User: How can a minibinder grip a surface where an exposed strand and aromatic side chains lie beside helices rich in histidines and charges? The target is D,D-heptose 1,7-bisphosphate phosphatase from Pseudomonadota.

Target: MKLIILDRDGVINHDRDDFVKSAEEWQPIDGSLDAIAFLTQAGYTIAVATNQSGLGRKLFTMHTLSEMHAKMHKLVHQAGGEISGIWFCPHLPEHGCTCRKPKPGMVEDILERFQADAEHTYLVGDSLRDLQAMAAAGGKAVLVKTGKGAKTLAEHADKLPEHTLIFDDLLAFSQYLTAPPDTESEHEA

Starting binder: KKKYKIEYFFKYLFNNVSTDDYTIDKDDDGITITLKDGDDEKEIKLTNINTEGVDLDDIVFDKDEKSFTLAVPSKDDDDDDIIYIEYIIKL

Model: It has to combine backbone hydrogen bonds, nonpolar packing and charge pairing. Here, binder Y84 and E86 pair backbones with target F88 and I86, while the stretch from binder D58 to E65 meets a helical face. All the structures and binding effects are computed predictions, not measurements. Each candidate adds mutations to the template, the best design so far.

User: What does Y84Q do?

Model: It is expected to hurt badly. Besides pairing backbones, binder Y84 rests against target M62, F88 and P90. With glutamine, no reliable pose emerges. Glutamine offers the same backbone groups, so the missing ring is the likely cause.

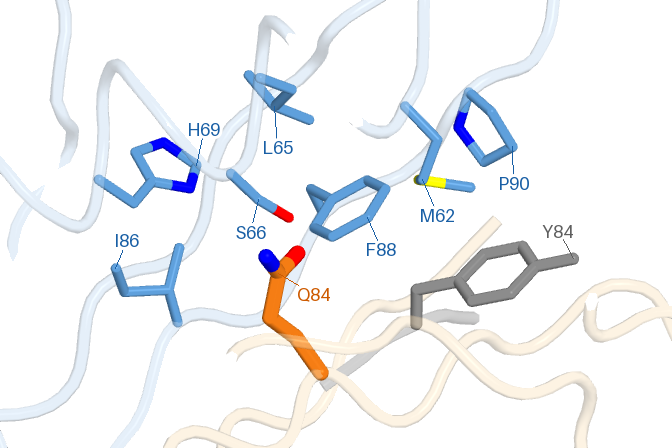
Y84Q is overlaid on the template's pose, with the old side chain gray, the new one orange, and target residues including M62, F88 and P90 blue. Throughout, dashed lines are the polar contacts of just the one model drawn; only those that persist from model to model count as bonds in the text.

User: And D58M, in a loop?

Model: That is predicted to be deleterious. Binder D58 touches target M62 and H63 and hydrogen-bonds to the H63 backbone. Methionine keeps only the M62 contact. Binder T69 newly meets target A70, but that apparently cannot repay the lost polar interaction.

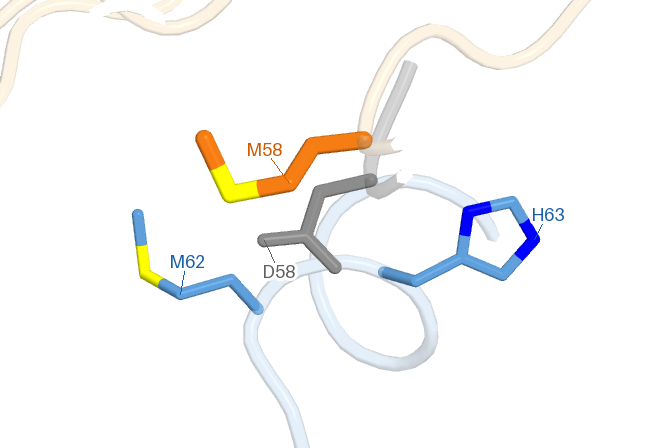
D58M is shown with target M62 and H63.

User: What about Y8G?

Model: The prediction is neutral. Binder Y8, in a loop, only grazes target R113, and glycine makes no lasting contact, so this ring seems to contribute little. The template is unchanged.

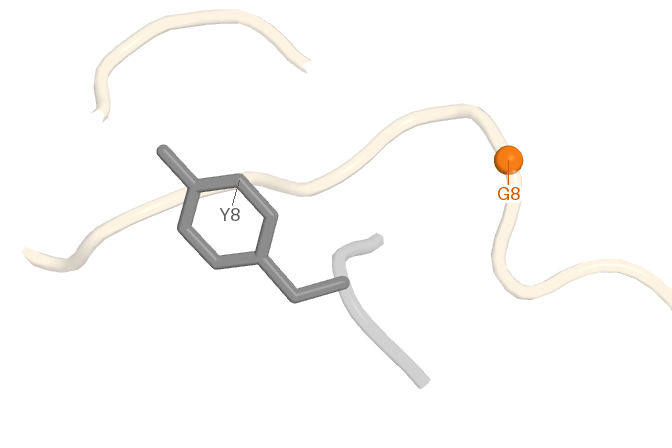
Y8G is shown with the old binder laid onto the new pose and no target residue close enough to draw.

User: Does K1R matter?

Model: It is predicted to be neutral too, and is not kept. Neither side chain engages the target from this end of the binder, and both are positively charged.

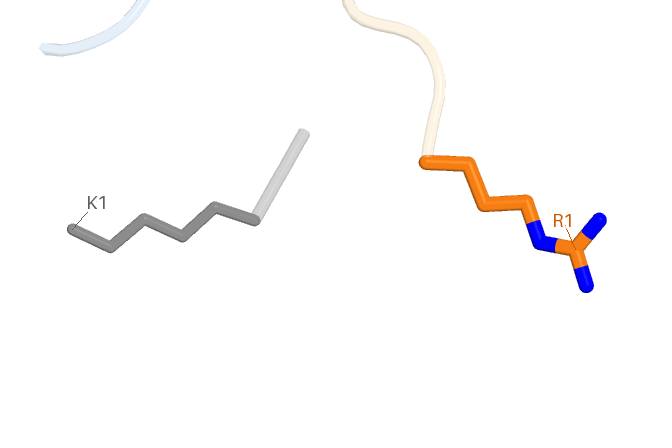
K1R appears with no target residue in range.

User: How does I59S/D64E/A71L fare?

Model: This candidate is predicted to be strongly deleterious. Binder loop residues I59 and D64 brush target H63 and K74 respectively, while A71, on a binder strand, sits against target F88. The mutant cannot be placed with confidence. Leucine may crowd F88, but no mutation is isolated.

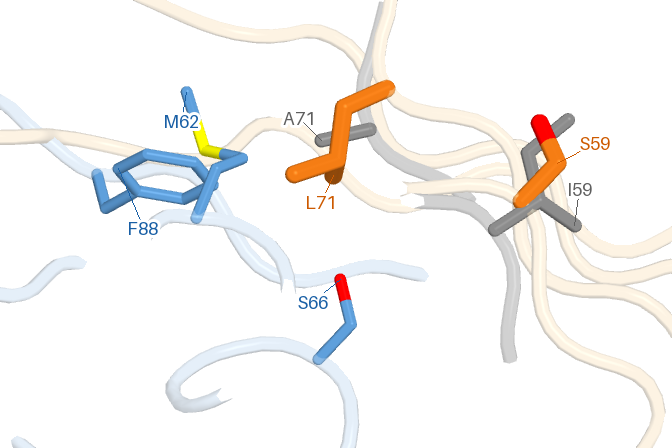
A71L and I59S are overlaid on the template's pose beside target M62, S66 and F88.

User: What happens with Y8D?

Model: It is expected to help, and joins the template. Aspartate has no lasting target partner, but binder F10, V60 and E65 gain packing against target F114, A70 and H77 respectively. Since glycine is neutral here, removing the ring seems insufficient. A negative charge in the vicinity of target R113 may contribute, although no salt bridge appears.

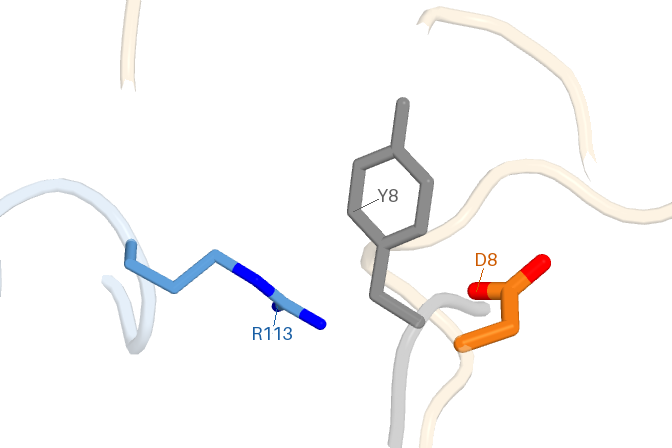
Y8D is shown with target R113.

User: And F9Q/K75P/K90R?

Model: Together they are expected to hurt. Binder loop positions 9 and 75 lack stable contacts before and after. On the binder's pairing strand, R90 keeps lysine's salt bridge to target E82 and adds packing and a hydrogen bond with target H77. Binder Y4 also gains target R113. However, binder F10 leaves target S84 and F114, and binder E65 stops packing against H77, losses that may outweigh the gains.

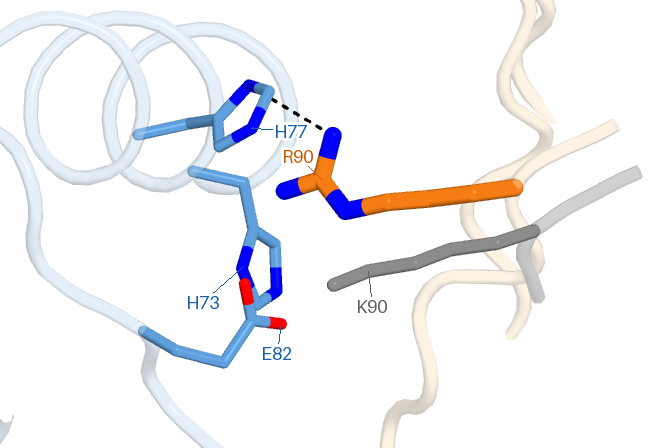
K90R is shown with target H73, H77 and E82.

User: What does K75P do alone?

Model: It is predicted to be deleterious. Proline reaches target R113, where lysine has no steady partner, but packing is lost between binder V60 and target A70, and between binder E65 and target H77. Proline restricts the backbone, so it may alter how the binder sits.

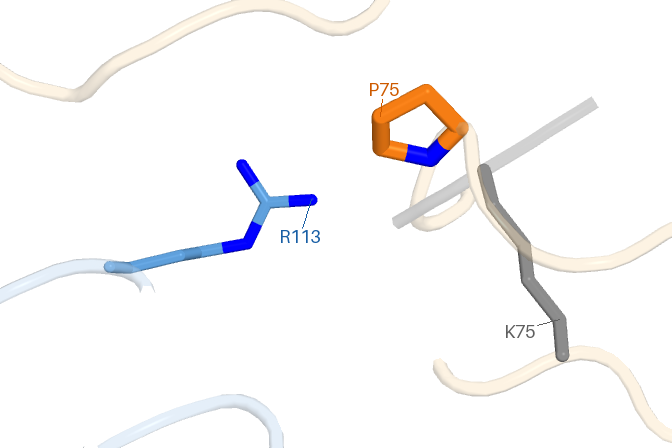
K75P is shown beside target R113.

User: How about D25S?

Model: This mutation is expected to hurt. Neither residue at this strand position holds the target, yet binder V60 loses target A70 and binder D62 loses its salt bridge to target K74. Local contacts do not explain those changes.

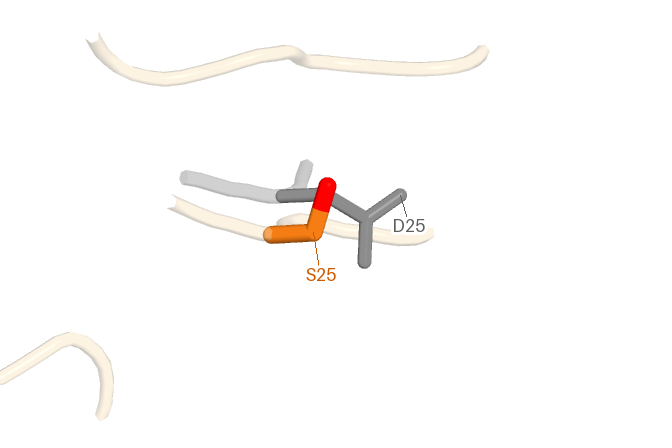
D25S appears with no target residue near enough to draw.

User: What comes of E7D/V60L/D62W?

Model: A severely deleterious effect is predicted, with no dependable pose. In the template, binder E7 skims target R113, binder V60 nestles among target H63, S66, E67 and A70, and binder D62 pairs with target K74. Larger residues at strand positions 60 and 62 may not fit against the helix, and tryptophan removes a charge, but the effects cannot be separated.

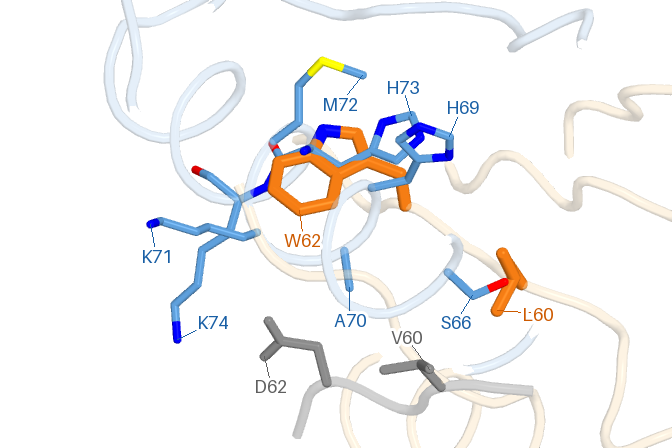
V60L and D62W are overlaid on the template's pose near target residues including S66, A70 and K74.

User: And E65N?

Model: It is expected to hurt. From its loop, binder E65 lies against target K74 and H77 and hydrogen-bonds to H77, which the shorter, uncharged asparagine scarcely reaches. Binder D62 also loses its salt bridge, and binder F10 leaves target S84 and F114. Both length and charge may matter.

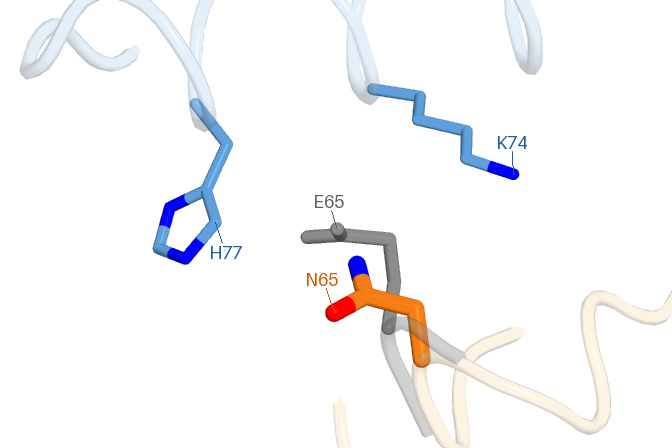
E65N is shown with target K74 and H77.

User: What about F10P/N16G/K90R?

Model: The combination is predicted to be beneficial, and all three enter the template. Binder P10 gives up phenylalanine's packing on target S84 and F114, binder loop position 16 stays out of contact, and binder T69 loses target S66. Binder R90 again bridges to target E82 while packing and hydrogen-bonding with target H77. Arginine's broad guanidinium group could explain the gain, but K90R also occurs in a losing candidate and cannot take sole credit.

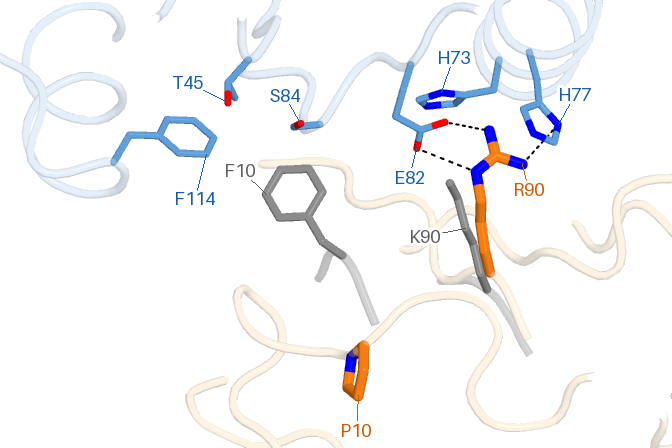
K90R and F10P are shown with target residues including H77, E82, S84 and F114.

User: How does F9Q/T69I/K75P compare?

Model: It is expected to hurt. On its strand, binder I69 extends threonine's contact with target A70 to S66 and H73. Binder Q9 and Y87 gain target R113, and binder S74 bonds to target D109 as position 75 loses its faint touch there. Meanwhile, binder V60 loses A70 and binder D62 loses its bridge to target K74. The added contacts seem not to compensate.

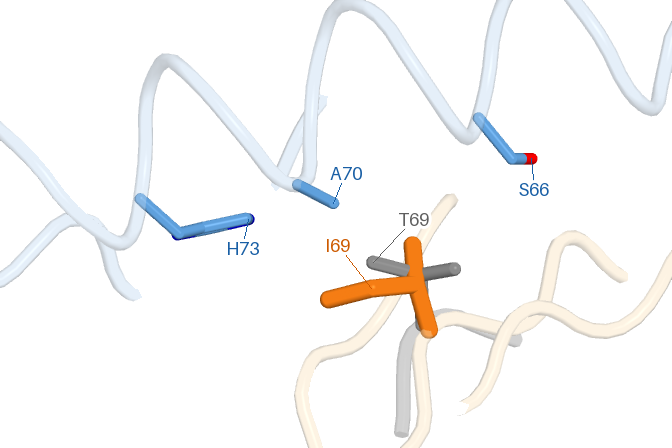
T69I is shown with target S66, A70 and H73.

User: And L13S/S18E/K75P?

Model: These loop mutations are predicted to be highly deleterious. Binder positions 13 and 18 have no persistent target partner either way. Target D109 again trades its light touch on binder K75 for a hydrogen bond with binder S74, and binder V60 loses target A70. Such modest changes leave the size of the drop unexplained.

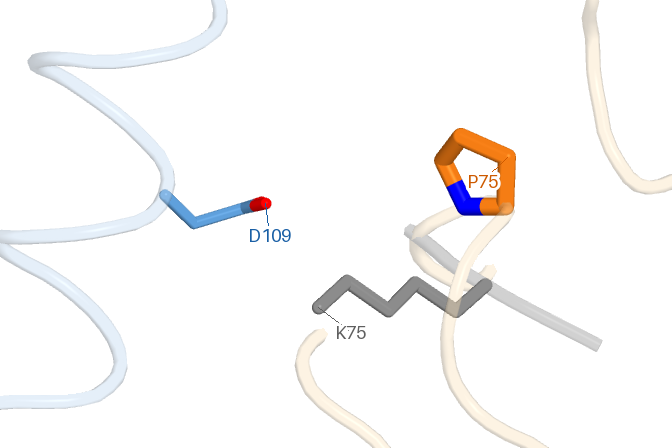
K75P is shown beside target D109.

User: What happens with D58E/E65V/D79E?

Model: A strongly deleterious effect is predicted. Binder D58 rests against target M62 and H63 and makes a backbone hydrogen bond to target S66, and the longer glutamate keeps none of this. Binder position 65 trades target K74 and H77 for S66 and E67, while binder loop position 79 stays out of contact. The binder settles differently, with its I49 and N50 reaching target R113 and its D62 bonding to target H63. Binder D57 loses its bond to H63, and binder V60 leaves target S66 and E67. The original acidic residues may help align the binder along the helix, though no single mutation can be blamed.

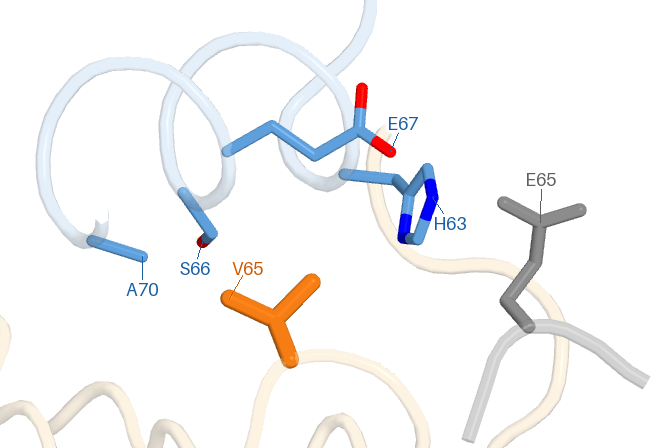
E65V is shown with target H63, S66, E67 and A70, with the old binder laid onto the new pose.

User: What does F9Q do by itself?

Model: It is expected to hurt greatly. Neither residue contacts the target steadily, and the only loss is binder V60 against target A70, which hardly explains so large an effect. Phenylalanine might support the binder's own structure, but the penalty is smaller alongside T69I/K75P, so context seems to matter.

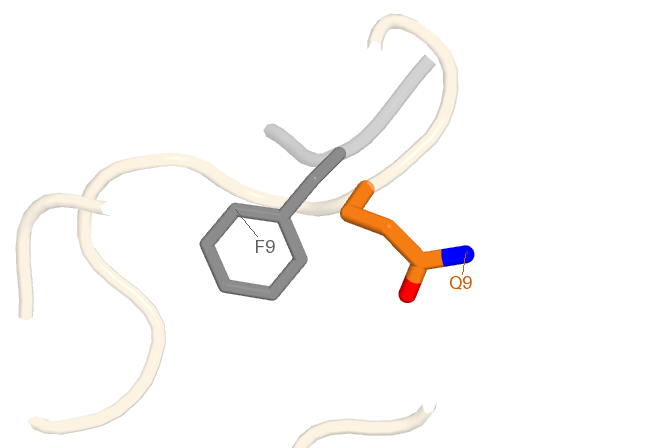
F9Q appears without any target residue in range.

User: How about K11Y/V60T/I82D?

Model: This candidate is predicted to be severely deleterious. Binder loop position 11 loses its salt bridge to target E82, although tyrosine still touches E82 and adds packing and backbone pairing with target S84. Binder T60 replaces valine's packing against target S66, E67 and A70 with a hydrogen bond to S66. Binder position 82 only skims target P90, H91 and C99 either way. Nearby, binder D81 exchanges its hydrogen bonds to target T98 for one to target H95, and binder E86 loses its bond to S66 while gaining packing against target I86. The new contacts may be poor substitutes for the old, but the mutations' effects cannot be separated.

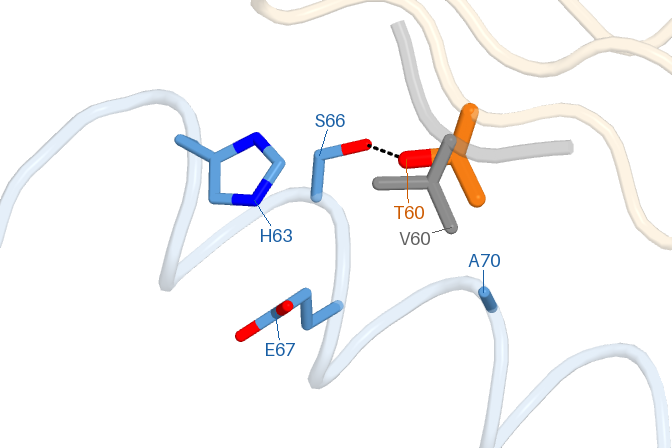
V60T is shown with target H63, S66, E67 and A70.

User: Which design comes out best?

Model: The template carrying Y8D/F10P/N16G/K90R. Together these mutations are expected to help greatly relative to the start, and the interface is modelled with confidence.

Final binder: KKKYKIEDFPKYLFNGVSTDDYTIDKDDDGITITLKDGDDEKEIKLTNINTEGVDLDDIVFDKDEKSFTLAVPSKDDDDDDIIYIEYIIRL

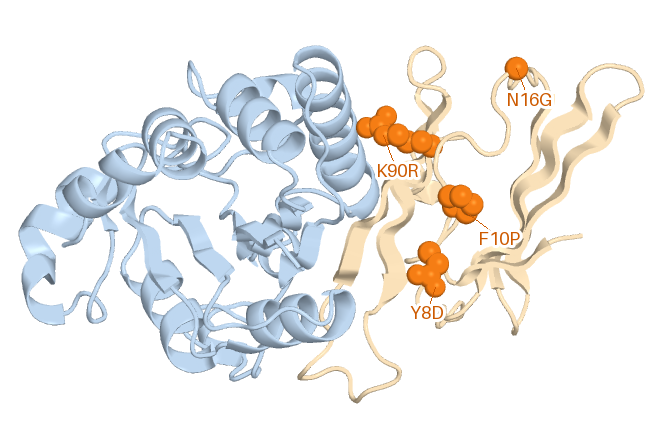
The final complex is shown with the target pale blue, the binder pale orange, and the side chains that differ from the start as orange spheres.

User: What does this target want from a binder?

Model: The predictions favor a strand that pairs with target I86 and F88, with an aromatic ring at binder position 84 lying against target M62, F88 and P90. Around it, the best design keeps nonpolar binder I83 and I85 on target W87, binder I88 on target H73, and binder E86 bonded to target S66 and H69, although no candidate varies these.

Along the helix, they favor aspartate at binder position 58, a compact nonpolar valine at 60, and acidic D62 and E65 facing target K74 and H77. Positively charged binder K11 and R90 pair with target E82, with R90 also reaching H77, though the benefit of K90R appears only alongside F10P/N16G. Aspartate at binder position 8 is favored even without a lasting contact.

The predictions argue against removing the binder's Y84 ring, neutralizing D58 or E65, or putting proline at 75. Extra bulk at binder positions 60, 62 and 71 looks risky, though that evidence comes from combined mutations. Binder F9 and D25 are also worth keeping, since a residue need not touch the target to affect predicted binding.